Engineer: The target is a STAS domain-containing protein from an unclassified Amycolatopsis, with this sequence: MPSHENASAGSSADDSLVVARRHIDGVTVLTVTGEVDLLTVADFTAALGSVPPGPLALDLTGVTFLDSSGINAILRASGKVEAAGDRLLVIADIADETDTVGRPLRLSGADELLTFAPSVTAALARLR

The starting design is an antibody Fv, numbered sequentially along each chain: VH: EVQLLESGGGLVQPGGSLRLSCAASGFTFSTAIMSWVRQAPGKGLELVSDIFLKASNYATYYSDSVKDRFTISRDDSKNTLYLQMNSLRAEDTAVYYCTVLERKGKVYWGQGTLVTVSS VL: DIQLTQSPSSLSASVGDRVTITCRASQSVGLLGYIVIHWYQQKPGKAPKLLIYRTSSLQSGVPSRFSGSGSGTDFTLTISSLQPEDFATYYCQHHTLDGMTFGGGTKVEIK

The two are predicted to dock like this:
Amino acid sequence: MPSHENASAGSSADDSLVVARRHIDGVTVLTVTGEVDLLTVADFTAALGSVPPGPLALDLTGVTFLDSSGINAILRASGKVEAAGDRLLVIADIADETDTVGRPLRLSGADELLTFAPSVTAALARLR
Amino acid sequence: EVQLLESGGGLVQPGGSLRLSCAASGFTFSTAIMSWVRQAPGKGLELVSDIFLKASNYATYYSDSVKDRFTISRDDSKNTLYLQMNSLRAEDTAVYYCTVLERKGKVYWGQGTLVTVSS
Amino acid sequence: DIQLTQSPSSLSASVGDRVTITCRASQSVGLLGYIVIHWYQQKPGKAPKLLIYRTSSLQSGVPSRFSGSGSGTDFTLTISSLQPEDFATYYCQHHTLDGMTFGGGTKVEIK
């Protein structure tokens, strides 16, 4: 009888989206883990909408899938932050042709409407 | 394993009504997007209606061909999807599939239930 | 609204042939378009069956002779060596907040 492989199947079904929020030196940092798609975008949008006024670092390095619904949510959040006179920086590897976040952002053209940082640390240095 | 079991199809006269049901199991129903997709004899697949999950306030979509005549609904406590079909027309004759959108954009299908609208 | 146009609408092929089916997505003016396409096989009297999800990922239990590719607006399903059980109708599909959309289907017939 197979041992451990059967027991792990249930845990993978619930990793759809987690958003953690931190506040560091006047910057809100949202760290996003999991998939952003039609099933999760409502929760993602709510998390983006809960951000207090001010600069925002959006860490997408833990995102494993991003579709057009998620891209639209990011662009709307960026527009809202910039309309308030603040900046949004996206943490993602835009240069890697195979990156699960950078590739959809480039193929959609959204990368031309967003500003990127290679790490949370780099984003904080620019937003402070 | 995702399982979807449609019921309620049958023969009905033009102008009549039917209510389709889809019993679902093998996934968390309350976090799934559910749809009805139909296929007329010898034709392609056509979306009838979508109903989104609780987090999206159960938002609905209807194709233009059924708008104002059909009503999609869900009962998350019973893991059941419904389609109320009113003012039926001959062009509504089709196999009606219950579908669920699962993770990674995968759509799973029931076996279908036949609706025949004929004088 | 994004519409999916499949071509050809039908084809005749022999066992062992390489078959390619295309799916082209329309693009509404002024919308950012990034789409992934899913591919389904349907045999007469049966429900559609998933073959390829997210453009190029092979569904579990589907033979490796099936593959998907494409990006932007142009997508393909390829059957590298057609088998007798592959004679069926194939549909491309995507799903957005505005609903689920199917291509018109491609019927693959034995010749």
């Amino acid at each position: 009888m197979p041992s451990h492989e059967n027991a792990s199947a249930g845990s993978s079904a619930d990793d759809s989206l987690v958003v953690a929020r931190r506040h560091i030196d006047g910057v809100t940092v949202l760290t996003v883990t999991g998939e952003v798609d039609l099933l999760t975008v409502a929760d993602f949008t709510a998390a983006l909408g809960s951000v207090p006024p001010g600069p925002l670092a959006l860490d997408l390095t833990g995102v494993t899938f991003l579709d057009s619904s998620g891209i639209n949510a990011i662009l709307r959040a960026s527009g809202k932050v910039e309309a308030a006179g603040d900046r949004l920086l996206v943490i993602a590897d835009i240069a890697d042709e195979t990156d699960t976040v950078g590739r959809p952002l480039r193929l959609s053209g959204a990368d031309e409407l967003l500003t990127f940082a290679p790490s949370v640390t780099a984003a904080l240095a620019r937003l402070r | 394993e995702v399982q979807l079991l449609e019921s309620g199809g049958g023969l009905v006269q033009p102008g009549g009504s039917l209510r389709l049901s889809c019993a679902a199991s093998g996934f968390t129903f309350s976090t799934a997007i559910m749809s009805w997709v139909r296929q007329a004899p010898g034709k392609g697949l056509e979306l009838v209606s979508d109903i989104f999950l609780k987090a999206s306030n159960y938002a609905t979509y209807y194709s233009d061909s059924v708008k104002d005549r059909f009503t999609i609904s869900r009962d998350d406590s019973k893991n059941t999807l419904y389609l109320q079909m009113n003012s039926l027309r001959a062009e509504d004759t089709a196999v009606y599939y219950c579908t669920v959108l699962e993770r990674k954009g995968k759509v799973y299908w029931g076996q279908g239930t036949l609706v025949t609208v004929s004088s | 609204d994004i519409q999916l146009t499949q071509s050809p609408s039908s084809l005749s092929a022999s066992v062992g042939d390489r078959v390619t089916i295309t799916c082209r997505a329309s693009q509404s003016v002024g919308l950012l378009g990034y789409i992934v396409i899913h591919w389904y096989q349907q045999k007469p009297g049966k429900a559609p069956k998933l073959l390829i999800y997210r453009t190029s990922s092979l569904q579990s239990g589907v033979p490796s002779r099936f593959s998907g590719s494409g990006s932007g607006t142009d997508f393909t399903l390829t059957i590298s060596s057609l088998q007798p059980e592959d004679f069926a109708t194939y549909y491309c599909q995507h799903h957005t907040l505005d609903g689920m959309t199917f291509g018109g289907g491609t019927k693959v017939e034995i010749k």

How does it sit?

Analyst: Every structure and effect described here comes from computer prediction, with nothing measured. VH Ile33 rests against Leu38 and Leu39 in a target loop, and VL His95 and Leu97 also meet Leu38. VL Arg54 forms salt bridges with the target's Glu35 and Asp37 and, like VL Val36, lies against its Phe65. On a largely helical patch of the target, VL Tyr34 contacts Asp67, Ile71, Pro104, Leu107 and Ser108, while VL Leu32 reaches Leu75 and Ala110.

Engineer: Tell me what VH Ile33Leu does to affinity for the target.

Analyst: It raises predicted affinity, so it carries forward. In CDR-H1, isoleucine touches both target leucines, whereas leucine settles against Leu38 alone. Both suit this hydrophobic spot, but leucine branches farther from the backbone, so the gain probably comes from shape.

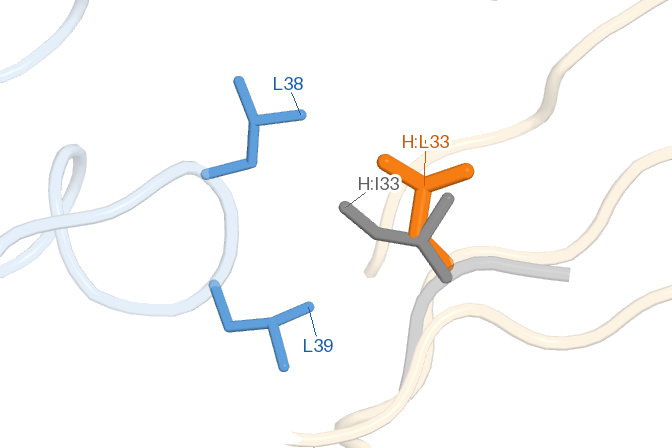
VH Ile33Leu beside target Leu38 and Leu39, with the old side chain gray, the new one orange and target residues blue. Here and below, any dashes link polar atoms that lie close in one sampled model; some don't hold up in repeat predictions, and the text doesn't count them.

Engineer: Does VL Thr96Leu undermine what the best design so far does well?

Analyst: Yes, it undermines predicted binding severely. Threonine in CDR-L3 only grazes target Leu38, and leucine adds just a faint touch on Ser68. Those contacts don't explain the loss. A larger residue may disturb its neighbours, VL His95 and Leu97, which both hold Leu38.

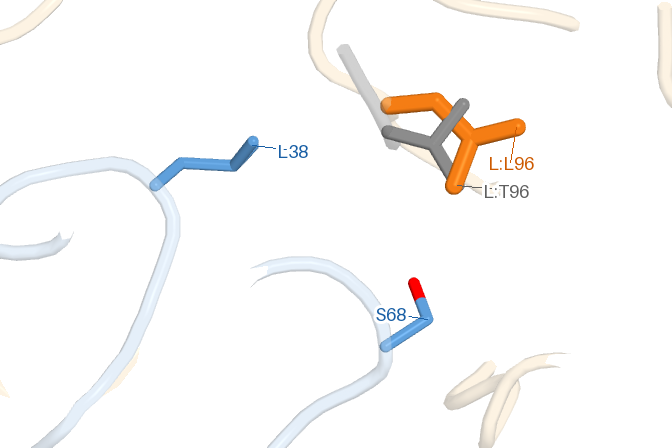
VL Thr96Leu with target Leu38 and Ser68.

Engineer: Classify the effect of VL Leu31Ser on binding as increased, decreased or unchanged.

Analyst: Essentially unchanged in the prediction, so leucine stays. This CDR-L1 leucine has no lasting contact, and serine merely brushes the target's Leu75 and Ser108. Giving up a hydrophobic side chain seems to cost little when it isn't buried against the target.

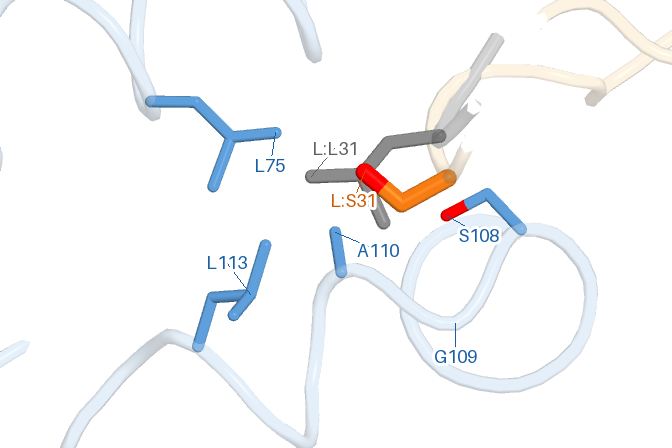
VL Leu31Ser with target Leu75, Ser108, Gly109, Ala110 and Leu113.

Engineer: Does the VH Arg103Met variant outperform the best design so far?

Analyst: No, it is predicted to underperform. The CDR-H3 arginine lies against target Asp14, while methionine only skims Ala13, Asp14, Ser16 and Leu39. VL Val36 also loses its contact with target Phe65. A positive side chain plausibly suits this acidic stretch better, although no salt bridge to Asp14 is modelled.

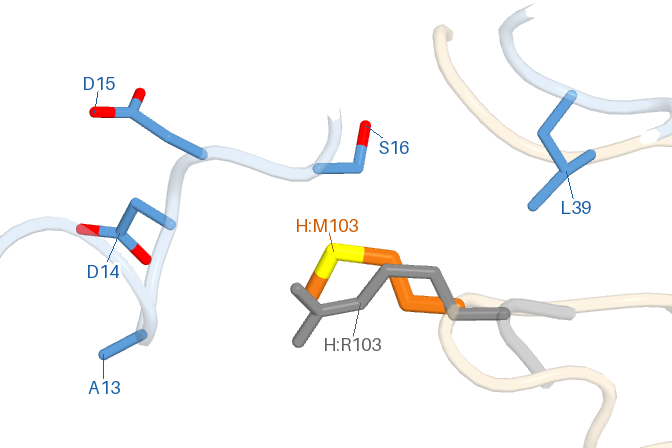
VH Arg103Met with target Ala13, Asp14, Asp15, Ser16 and Leu39.

Engineer: I'm worried VL Gly33Ile might wreck binding. Should I be?

Analyst: No, it is expected to enhance binding, and it joins the best design so far. Glycine makes no consistent contact. Isoleucine just reaches target Ser108, while VL Tyr34 gives up its contact there. That exchange hardly explains a gain, but replacing a flexible glycine may steady CDR-L1.

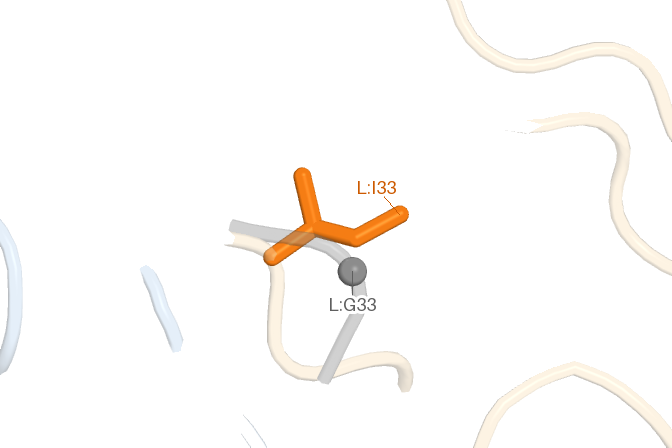
VL Gly33Ile, with no target residue close enough to be drawn.

Engineer: For the next step, tell me what VH Ala55Ile does to affinity.

Analyst: It lowers the computed affinity. Alanine in CDR-H2 lightly touches Ala42 and Asp43 on a target helix, and isoleucine presses on Ala42 alone. The contact is firmer, but the branched side chain may be too bulky to sit comfortably there.

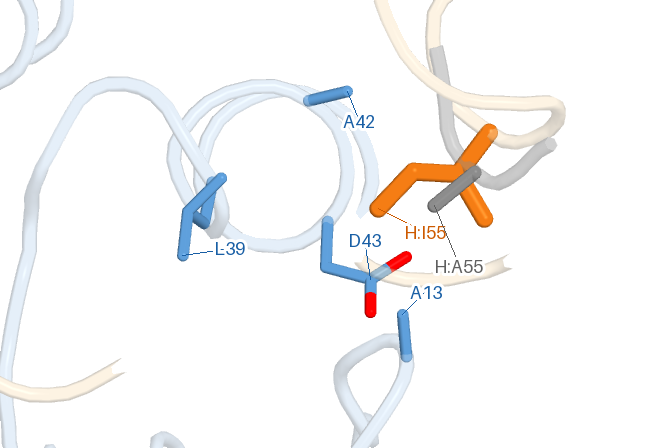
VH Ala55Ile with target Ala13, Leu39, Ala42 and Asp43.

Engineer: Does VH Ala55Ser undermine the best design so far?

Analyst: No, it keeps pace in the prediction, and alanine remains. Serine retains the light touches on target Ala42 and Asp43 and adds one on Leu39. Set beside isoleucine, this suggests that size matters more than polarity here.

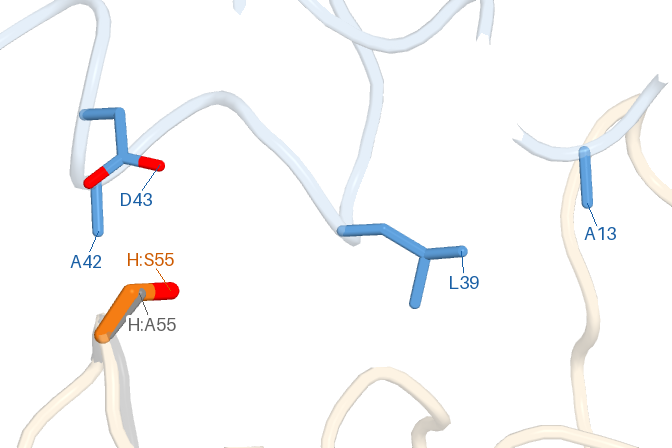
VH Ala55Ser with target Ala13, Leu39, Ala42 and Asp43.

Engineer: How would you classify VH Ser30Thr: binding increased, decreased or unchanged?

Analyst: Predicted binding is about unchanged, so serine stays. Neither residue engages the target from this CDR-H1 position, and the extra methyl group apparently has nothing to act on.

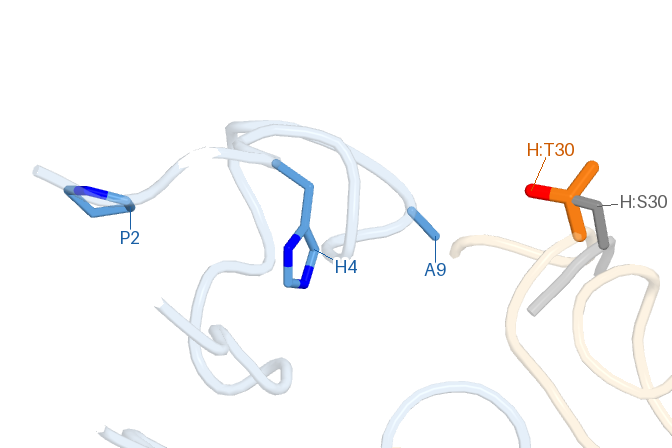
VH Ser30Thr with target Pro2, His4 and Ala9.

Engineer: Does the VL Asp98Asn variant bind better than the best design so far?

Analyst: No, they are predicted to perform alike, and aspartate is kept. The replacement removes a negative charge from CDR-L3, but neither side chain stays in touch with the target, which is probably why it matters so little.

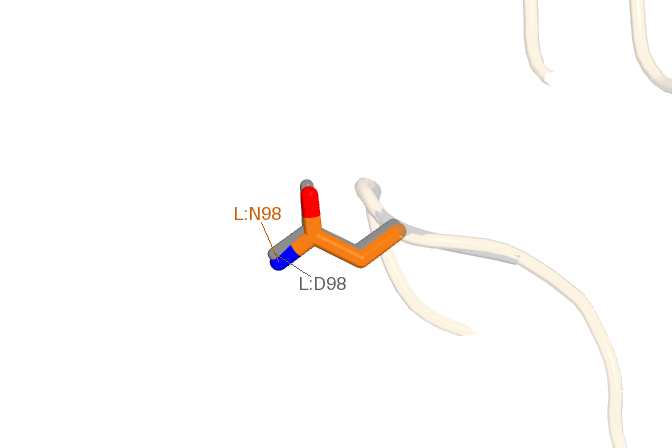
VL Asp98Asn, with no target residue near enough to be drawn.

Engineer: Should I worry that VL Tyr34Phe might wreck binding?

Analyst: Yes, binding is predicted to worsen. By now this CDR-L1 tyrosine spans the target's Asp67, Ser68, Ile71, Pro104 and Leu107. Phenylalanine keeps only Pro104 and Leu107, and VL Leu32 picking up target Ala110 doesn't compensate. The hydroxyl may help seat the ring toward the polar Asp67 and Ser68, though no specific hydrogen bond is evident.

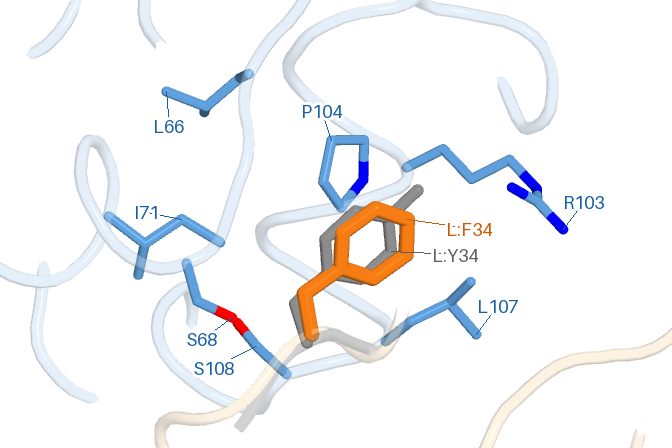
VL Tyr34Phe with target residues including Ser68, Ile71, Pro104 and Leu107.

Engineer: Tell me what VH Ala32Pro does to affinity.

Analyst: It lowers predicted affinity sharply. Alanine's slight touch on target Leu39 disappears, and the adjacent VH Leu33 loses its hold on Leu38. Proline restricts the backbone and lacks an amide hydrogen, so it likely bends CDR-H1 away from a useful shape.

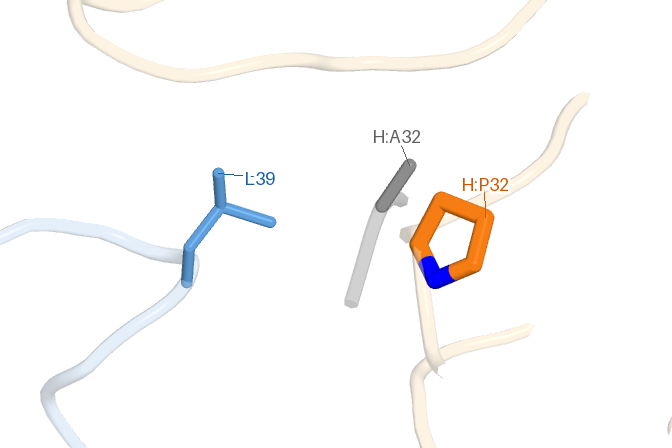
VH Ala32Pro with target Leu39.

Engineer: Does VL Tyr34Glu undermine the best design so far?

Analyst: Yes, it weakens the modelled binding. Of the tyrosine's partners on the target, glutamate keeps only Pro104. It has no ring to cover Ile71 and Leu107, and it brings a negative charge near Asp67. Together with phenylalanine, it suggests this site prefers a ring and a neutral polar tip combined.

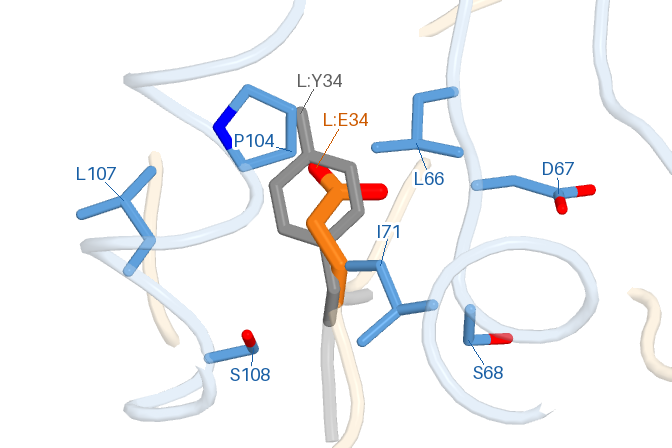
VL Tyr34Glu with target residues including Asp67, Ser68, Ile71, Pro104 and Leu107.

Engineer: Classify the effect of VH Leu33Ile on binding.

Analyst: Decreased, by prediction, so leucine stays. Restoring the original isoleucine adds target Leu39 to this position's contact with Leu38, but VH Leu101 in CDR-H3 loses Leu39. This agrees with the first step, and hints that leucine leaves room for VH Leu101 to do that job.

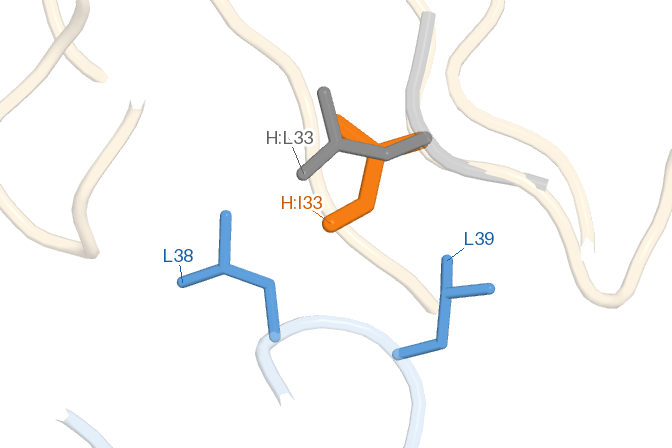
VH Leu33Ile with target Leu38 and Leu39.

Engineer: Does the VL Gln59Phe variant outperform the best design so far?

Analyst: Yes, it is predicted to outperform it, and it carries forward. Neither glutamine nor phenylalanine has a stable target contact from this CDR-L2 position. Elsewhere, VL Leu32 comes to rest on target Ala110. Any benefit looks indirect, and the contacts don't reveal how it arises.

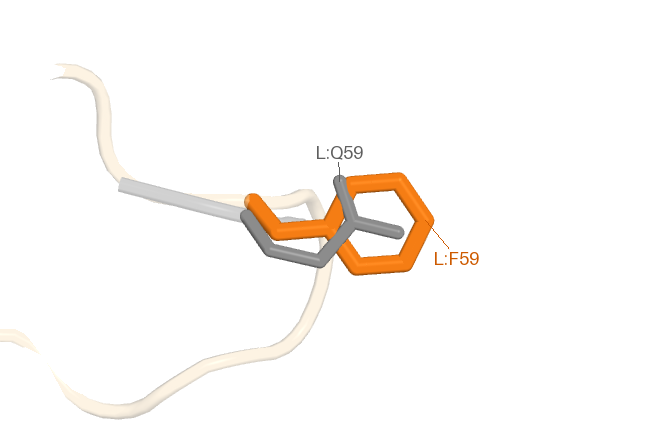
VL Gln59Phe, with no target residue within drawing range.

Engineer: I'm concerned VH Ser56Ile could ruin binding. Could it?

Analyst: Yes, binding is predicted to get much worse. The CDR-H2 serine only brushes target Ala42, while isoleucine sits firmly against it. As at VH position 55, more bulk against this helix comes with a poorer result, perhaps through crowding or strain in the loop.

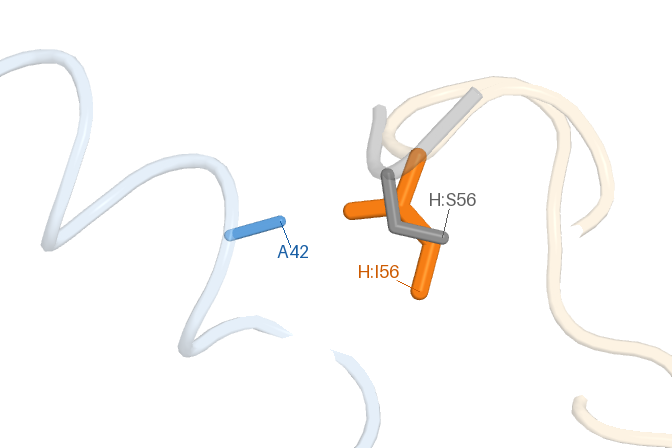
VH Ser56Ile with target Ala42.

Engineer: What does VL Arg54Asn do to affinity?

Analyst: It lowers the computed affinity greatly. The CDR-L2 arginine's salt bridges to target Glu35 and Asp37 and its contact with Phe65 give way to a hydrogen bond with the backbone of Leu66. The binder also shifts. VH Arg103 now pairs with Glu35 and VH Lys104 lies against Glu35 and Phe65, but VL Leu32 loses target Gly109 and Ala110, and VL Tyr34 loses Asp67. Short, neutral asparagine apparently cannot anchor the original placement.

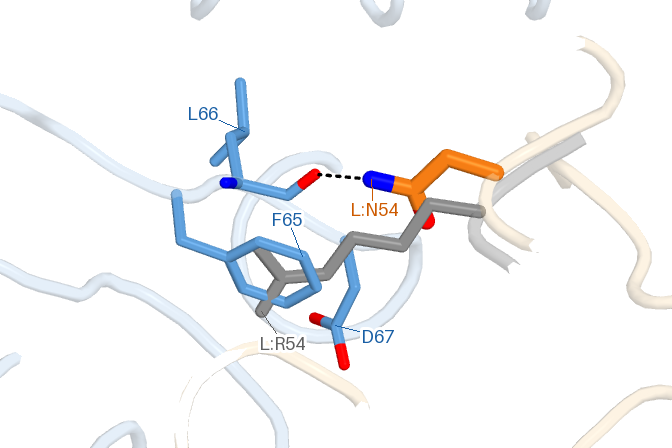
VL Arg54Asn with target Phe65, Leu66 and Asp67, the old binder laid onto the new pose.

Engineer: Which design is best overall?

Analyst: The one carrying VH Ile33Leu/VL Gly33Ile/VL Gln59Phe. It is predicted to bind far better than the starting design, with a confidently modelled interface. Its sequence is: VH: EVQLLESGGGLVQPGGSLRLSCAASGFTFSTALMSWVRQAPGKGLELVSDIFLKASNYATYYSDSVKDRFTISRDDSKNTLYLQMNSLRAEDTAVYYCTVLERKGKVYWGQGTLVTVSS VL: DIQLTQSPSSLSASVGDRVTITCRASQSVGLLIYIVIHWYQQKPGKAPKLLIYRTSSLFSGVPSRFSGSGSGTDFTLTISSLQPEDFATYYCQHHTLDGMTFGGGTKVEIK

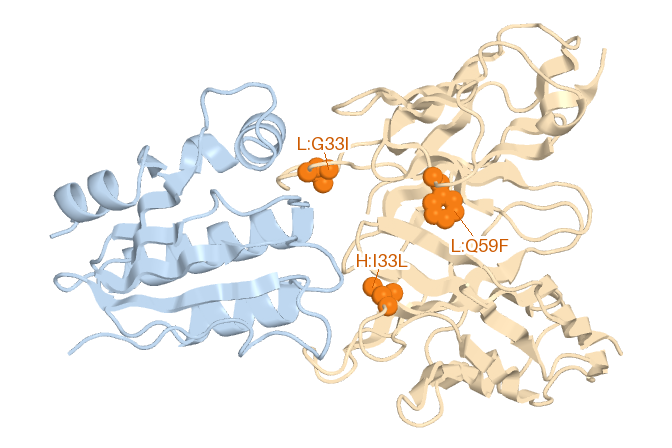
The whole final complex, with the target pale blue, the binder pale orange and side chains that differ from the start as orange spheres.

Engineer: What does this target want from a binder?

Analyst: The predictions favor hydrophobic cover for its Leu38 and Leu39. VH Leu33, Phe52 and Leu101 join VL His95 and Leu97 around Leu38, while VH Leu53 and Leu101 meet Leu39. At VH position 33, leucine is preferred to isoleucine.

They also favor long, positive side chains at the target's acidic loop residues: VL Arg54 for Glu35 and Asp37, and VH Arg103 beside Asp14. VH Lys104 adds a backbone hydrogen bond to Glu35, and VL Val36 helps cover Phe65. The largely helical patch prefers tyrosine at VL position 34, with VL Leu32 lying on target Gly109, Ala110 and Leu113. VL Ile33 and Phe59 appear to help indirectly.

The predictions argue against bulk at VH positions 55 and 56, proline at VH position 32, leucine at VL position 96, and giving up either arginine or the tyrosine's hydroxyl or ring.